# Changing a nanobody against an ArsR-type helix-turn-helix protein

The target was an HTH arsR-type domain-containing protein from Candidatus Dojkabacteria.

Target sequence: MLKNLFISKVRLRILEKYMLNVKATYHVRGLVRELGEEINAVRRELLNLKDAGILKSVKEGNKIVYTLNKNCPILWELRTIFFKDSDAGRLLLSSLSPVEGVKVAIVTEAFLKNKHDDPSDIDMLFIGEMKIRELTSAMNGIEKELGRVIKYAVMKPEDYEFGRRKKDPILMNALLKDKIIIIGKDTDLI

Starting nanobody, numbered sequentially along the chain: QVQLVESGGGVVQAGGSLRLSCAASGSTFRILIMAWYRQAPGNVRRLVAAIITSNGVTNYEDSVRGRFTISRDNAENTVSLQMNSLKPEDTAIYYCNVWELTPDWIGSEDSWGQGTQVTVSS

Nothing you will meet here was measured at the bench: every structure and every effect on binding came from a model's prediction.

## Trial 1: threonine in place of Val57, serine in place of Asn59, asparagine in place of Leu101

Predicted binding was greatly reduced. In the starting design, our first incumbent, CDR2 residues Val57 and Asn59 rested on the target's Lys144 and its loop from Gly147 to Val149, while Leu101 in CDR3 covered the target's Val154. The variant could not be placed reliably. Making two hydrophobic contacts polar may have been the cost.

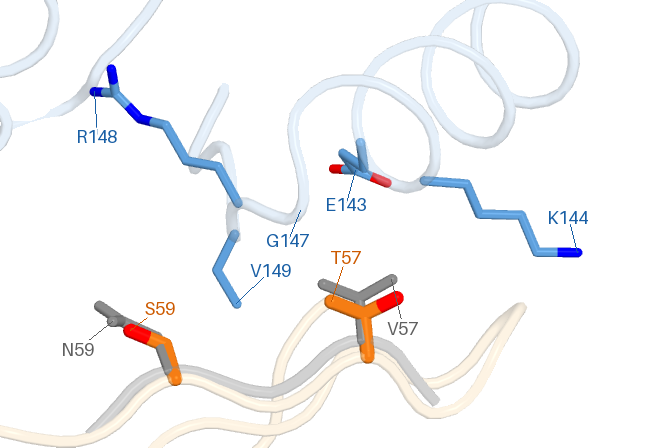
Threonine in place of Val57 and serine in place of Asn59, overlaid on the earlier pose near target Lys144 and Val149, with old side chains gray, new ones orange and target residues blue. In every panel, a dashed line is a polar contact in that particular model; the text follows the consensus of the predictions, so the two can differ.

## Trial 2: leucine in place of Ala50, glutamine in place of Asp110

The predicted effect was strongly negative. Ala50, in CDR2, had sat against the target's Val149, and Asp110, in CDR3, had formed a salt bridge with the target's Lys151. Leucine may have crowded the valine, but with no trustworthy pose we could not separate the two changes.

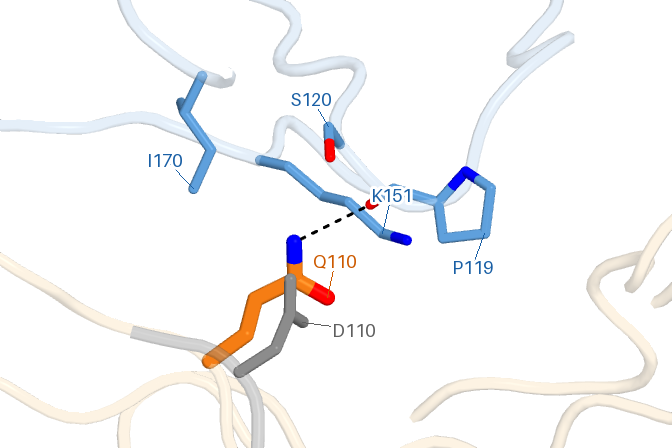
Glutamine in place of Asp110, with target Pro119, Ser120, Lys151 and Ile170.

## Trial 3: leucine in place of Ile52, aspartate in place of Val57

This pair sharply reduced predicted binding, and no convincing complex emerged. Ile52, in CDR2, had lain against the target's Glu143 and Val149. Aspartate at 57 would have brought a negative charge near that glutamate and removed a nonpolar contact, a plausible double penalty.

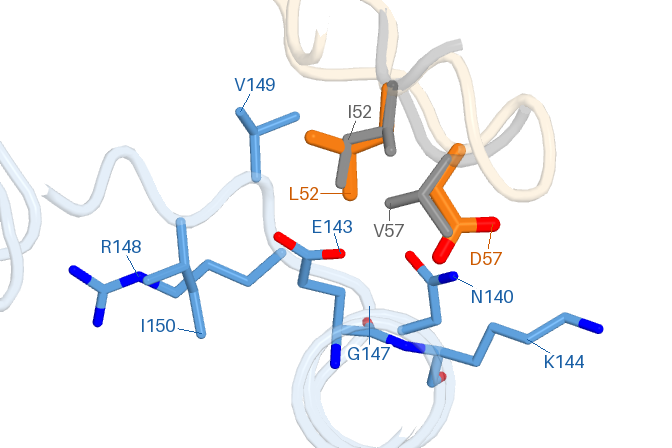
Leucine in place of Ile52 and aspartate in place of Val57, overlaid on the earlier pose near target Glu143, Lys144 and Val149.

## Trial 4: threonine in place of Ser54, arginine in place of Ile106

Again, predicted binding was much reduced. Ser54, in CDR2, had hydrogen-bonded to the target's Asn140, while Ile106, in CDR3, only grazed the target's Val154 and Met155. The variant's position was uncertain, and those modest contacts did not explain so large a loss.

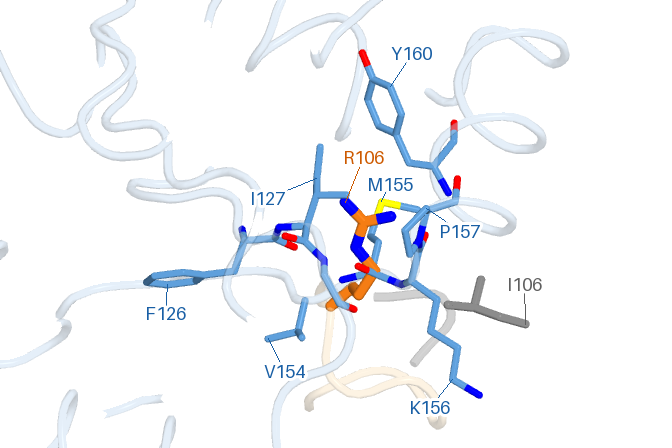
Arginine in place of Ile106, overlaid on the earlier pose near target Val154 and Met155.

## Trial 5: threonine in place of Ile33, asparagine in place of Thr58

Here the predicted effect was heavily negative, with no dependable pose. Thr58, in CDR2, had hardly reached the target, but Ile33, in CDR1, had pressed against the target's Val149 and Lys151. My suspicion fell on the smaller, more polar side chain at 33, though it was never tested alone.

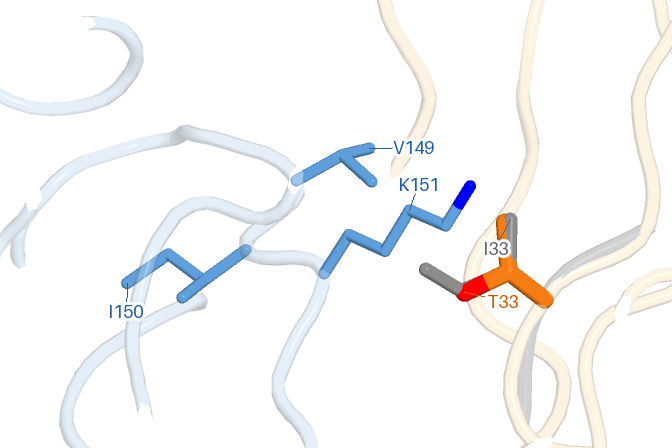
Threonine in place of Ile33, overlaid on the earlier pose beside target Val149, Ile150 and Lys151.

## Trial 6: glycine in place of Ser54, asparagine in place of Asp110

Predicted binding was improved, and this design became the incumbent. Look at what it gave up: the hydrogen bond from position 54 to the target's Asn140, and the salt bridge to the target's Lys151. Asn110 instead hydrogen-bonded to both that lysine and the backbone of the target's Pro119. An amide can donate as well as accept hydrogen bonds, which may have suited this spot, although glycine could share the credit. Glutamine, in trial 2, had offered the same group with a longer reach and a different partner change.

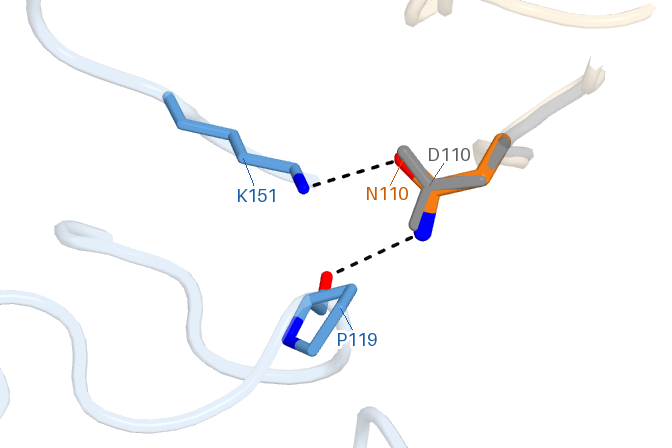
Asparagine in place of Asp110, with target Pro119 and Lys151.

## Trial 7: alanine in place of Val57, leucine in place of Ile106

The result was a steep reduction in predicted binding. In the new incumbent, Val57 leaned on the target's Lys144 and Arg148, and Ile106 on the target's Asp159. The variant found no settled position. Alanine may have been too short to cover the nonpolar stems of those basic residues.

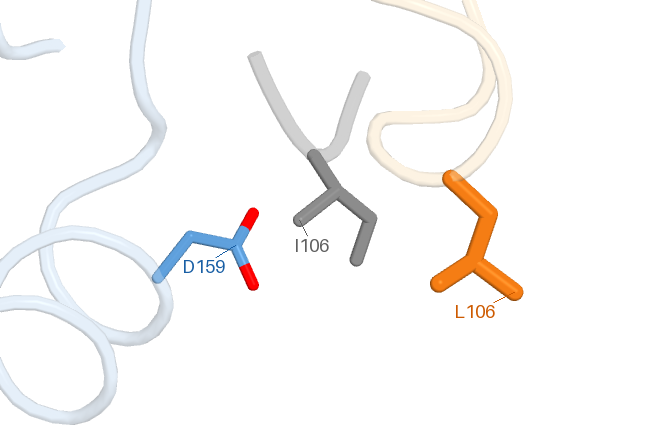
Leucine in place of Ile106, overlaid on the earlier pose near target Asp159.

## Trial 8: serine in place of Asn55, alanine in place of Val57

Predicted binding was greatly reduced here too, with no credible pose. Asn55, in CDR2, had hydrogen-bonded to the target's Glu143 and the backbone of its Asn140, and rested against its Lys144. Notice that this trial shared Ala57 with the previous one, which cast suspicion on the alanine.

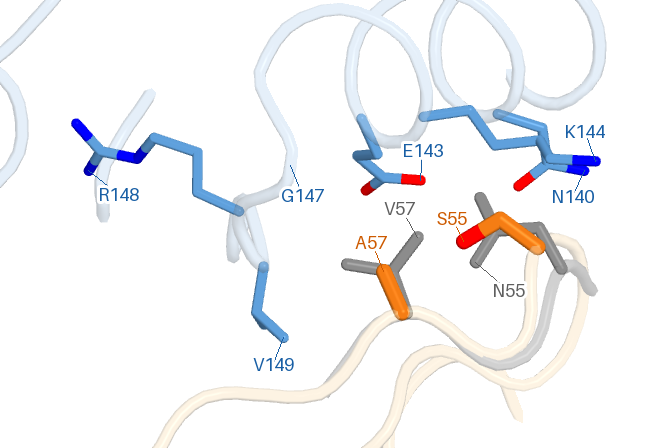
Serine in place of Asn55 and alanine in place of Val57, overlaid on the earlier pose near target Asn140, Glu143 and Lys144.

## Trial 9: leucine in place of Ile33, aspartate in place of Ile52, asparagine in place of Ser108

These had a large negative predicted effect. Both isoleucines had touched the target's Val149, and Ser108, in CDR3, had lain against the target's Ala153. No reliable structure resulted, but aspartate at 52 would have faced the target's Glu143, so repulsion was one likely contributor.

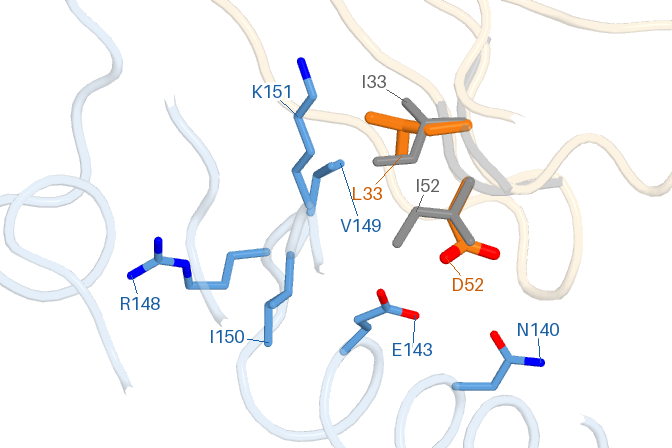
Leucine in place of Ile33 and aspartate in place of Ile52, overlaid on the earlier pose near target Glu143, Val149 and Lys151.

## Trial 10: tyrosine in place of Leu101, alanine in place of Gly107, aspartate in place of Ser108

Predicted binding was severely reduced, and the placement became doubtful. These CDR3 residues had lined a target strand at Ala153 and Val154, with Gly107 only just in reach. A hydroxyl and a charge may have been unwelcome on that nonpolar surface.

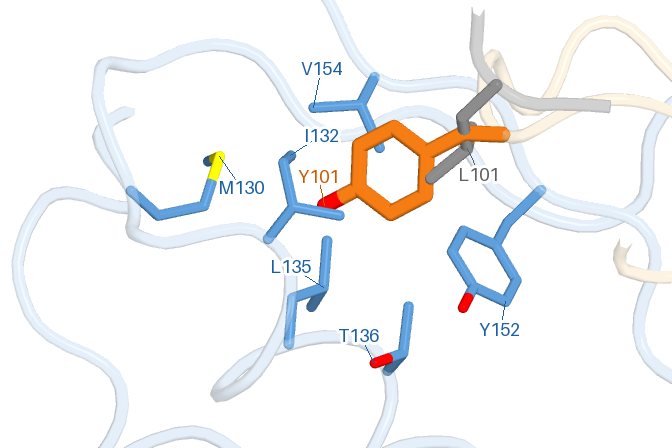
Tyrosine in place of Leu101, overlaid on the earlier pose among target Ile132, Thr136, Tyr152 and Val154.

## Trial 11: serine in place of Ile52, phenylalanine in place of Leu101

The predicted effect was positive, giving us a new incumbent. Ser52 kept the contact with the target's Val149 and added a hydrogen bond to the target's Glu143, something neither isoleucine nor leucine could offer. Phe101 still covered the target's Val154 but also reached Ile132 and Thr136 on a target helix. Each change made chemical sense, and either could have driven the gain.

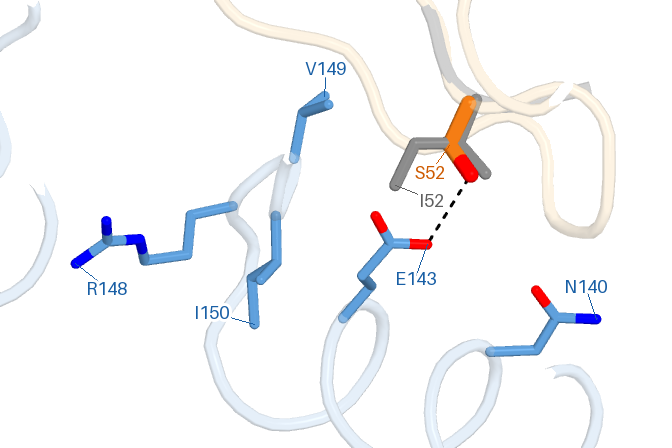
Serine in place of Ile52, with target Asn140, Glu143 and Val149.

## Trial 12: alanine in place of Val57, leucine in place of Ile106

On this incumbent, the pair from trial 7 plainly reduced predicted binding. Val57 had been nestled against the target's Glu143, Lys144, Gly147 and Arg148, whereas alanine only skimmed Arg148 and Val149. Position 106 was marginal before and after. The binder's Asn55 also lost its packing on the target's Lys144, and the binder's Trp99 left the target's Ala153. The contacts pointed mainly to the missing valine.

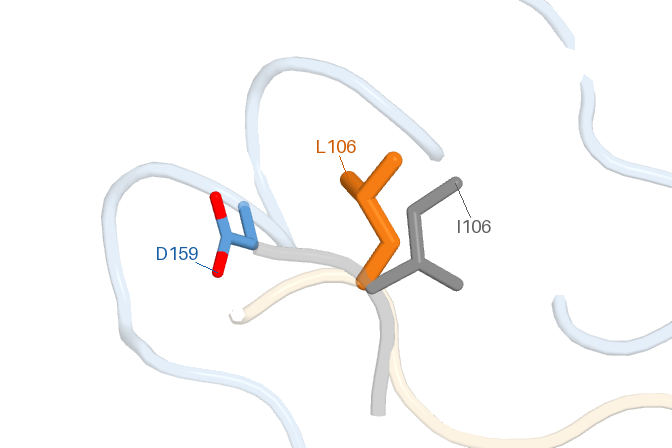
Leucine in place of Ile106, near target Asp159.

## Trial 13: leucine in place of Phe101, tyrosine in place of Asn110

Predicted binding was essentially unchanged, so the incumbent stayed. Leucine met the target's Tyr152 instead of Ile132, Thr136 and Val154, while tyrosine traded the asparagine's hydrogen bonds for packing on the target's Ser120 and Ile170. The binder's Arg30 gained the target's Thr136, and Trp99 again lost Ala153. Either both positions were tolerant, or gains and losses cancelled.

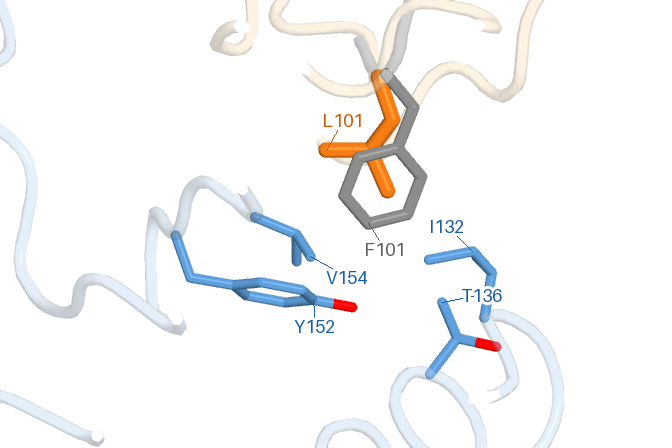
Leucine in place of Phe101, with target Ile132, Thr136, Tyr152 and Val154.

## Trial 14: alanine in place of Gly54, leucine in place of Gly107

The predicted effect was about neutral, and neither change was kept. Alanine, like glycine, merely brushed the target's Asn140. Leucine just reached the target's Tyr152, where glycine had made no lasting contact. The binder's Val57 and Trp99 slipped off the target's Glu143 and Ala153 respectively, with little apparent cost.

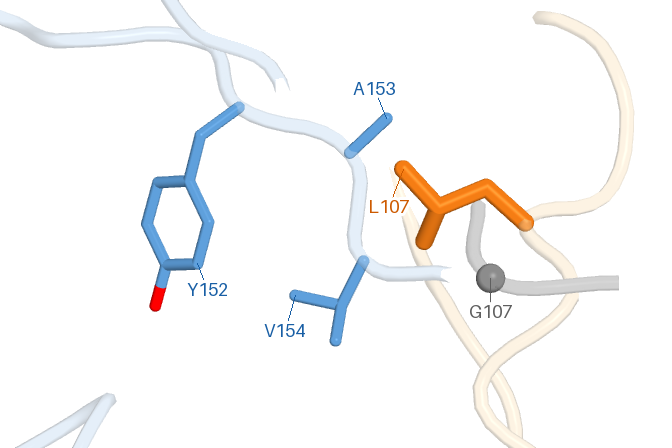
Leucine in place of Gly107, beside target Tyr152, Ala153 and Val154.

## Trial 15: serine in place of Asn55, lysine in place of Gly107, glycine in place of Ser108

Together these improved predicted binding, and all were carried into a new incumbent. Ser55 gave up the hydrogen bond to the backbone of the target's Asn140, but kept the one to Glu143 and fitted against Asn140, Glu143 and Lys144. Lys107 lay on the target's Ile132 and Val154 and made a backbone-to-backbone hydrogen bond with that valine. Gly108 stayed peripheral, and the binder's Ile106 gained the target's Ala153. I inferred that CDR3 sat more closely along the strand, though no single change could claim the gain.

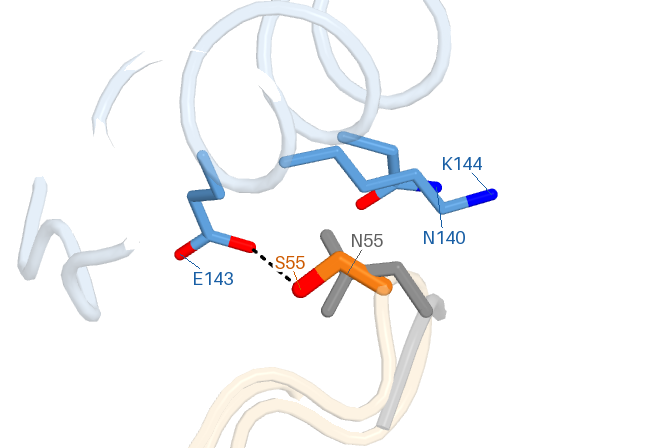
Serine in place of Asn55, with target Asn140, Glu143 and Lys144.

## Trial 16: glycine in place of Trp105, leucine in place of Ile106

Predicted binding was about unchanged, and the incumbent stood. Trp105, in CDR3, had spread across the target's Met155, Asp159, Phe162, Gly163 and Asp168, and glycine held none of them. Leu106 let go of the target's Ala153 and Met155, and the binder's Lys107 left the target's Ile132. The contacts did not explain why losing so much cost so little.

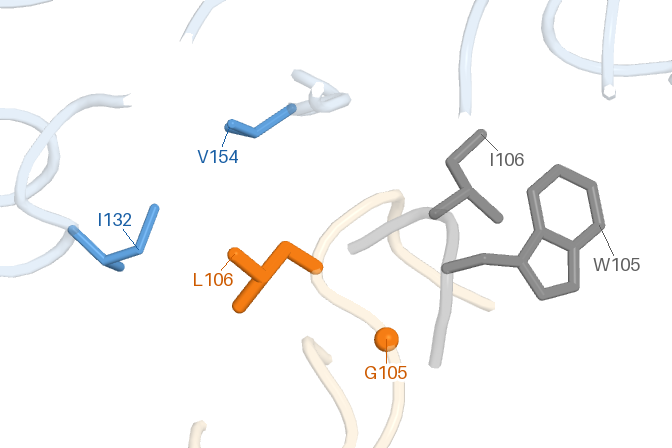
Glycine in place of Trp105 and leucine in place of Ile106, with the old binder overlaid on the new pose near target Ile132 and Val154.

## Trial 17: phenylalanine in place of Val57, isoleucine in place of Asn59, isoleucine in place of Phe101

The predicted effect was strongly negative. Positions 57 and 59 kept their target partners, but Ile101 held only the target's Tyr152, giving up Ile132 and Val154. The binder's Ser55 came off the target's Asn140, and both Trp99 and Ile106 came off the target's Ala153. Since leucine at 101 had been tolerated in trial 13, lost reach alone was a weak explanation. Added bulk in CDR2 may have shifted the fit.

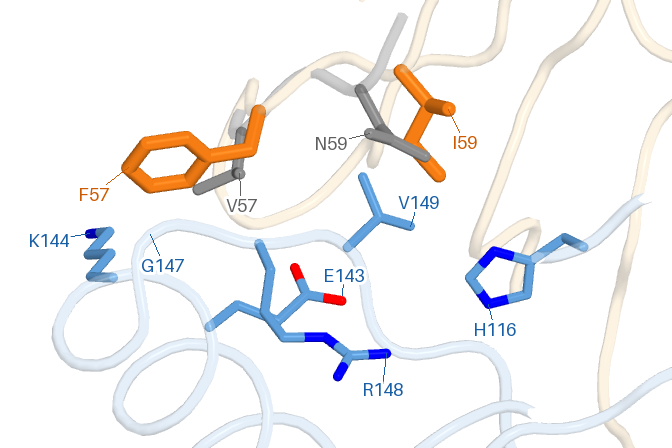
Phenylalanine in place of Val57 and isoleucine in place of Asn59, near target Glu143, Lys144, Arg148 and Val149.

## The final design and what the target wants

The best design came from trial 15: QVQLVESGGGVVQAGGSLRLSCAASGSTFRILIMAWYRQAPGNVRRLVAAISTGSGVTNYEDSVRGRFTISRDNAENTVSLQMNSLKPEDTAIYYCNVWEFTPDWIKGENSWGQGTQVTVSS

It carried Ser52, Gly54, Ser55, Phe101, Lys107, Gly108 and Asn110. Its predicted binding was greatly improved over the start, and its interface was modelled with confidence, although the binder's Arg30 sat near the like charge of the target's Arg133.

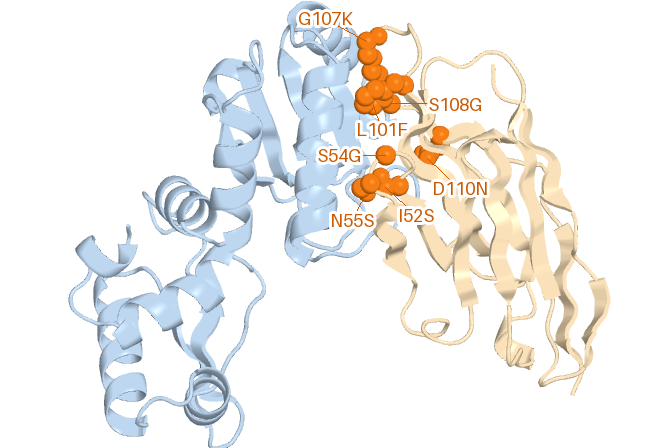
The whole final complex, with the target pale blue, the binder pale orange and side chains that differ from the start as orange spheres.

So what did the predictions favor? Along the target's strand from Lys151 to Met155, they favored nonpolar packing and backbone hydrogen bonds. The binder's Trp99, never changed, bonded to the backbone of Tyr152, and Lys107 to that of Val154. Position 101 did best with phenylalanine or leucine, and position 110 accepted asparagine, bridging the target's Pro119 and Lys151, or tyrosine. Neither the original salt bridge nor Trp105's broad contact appeared essential.

Around the target's Glu143 and Val149, the predictions favored small hydrogen-bond donors at binder positions 52 and 55, isoleucine at 33 and, most consistently, valine at 57, where every replacement came with a loss. They argued against acidic side chains near the target's Glu143, shrinking or enlarging position 57, and polar groups at 101. Because the changes always came in groups, each of these preferences remained an inference.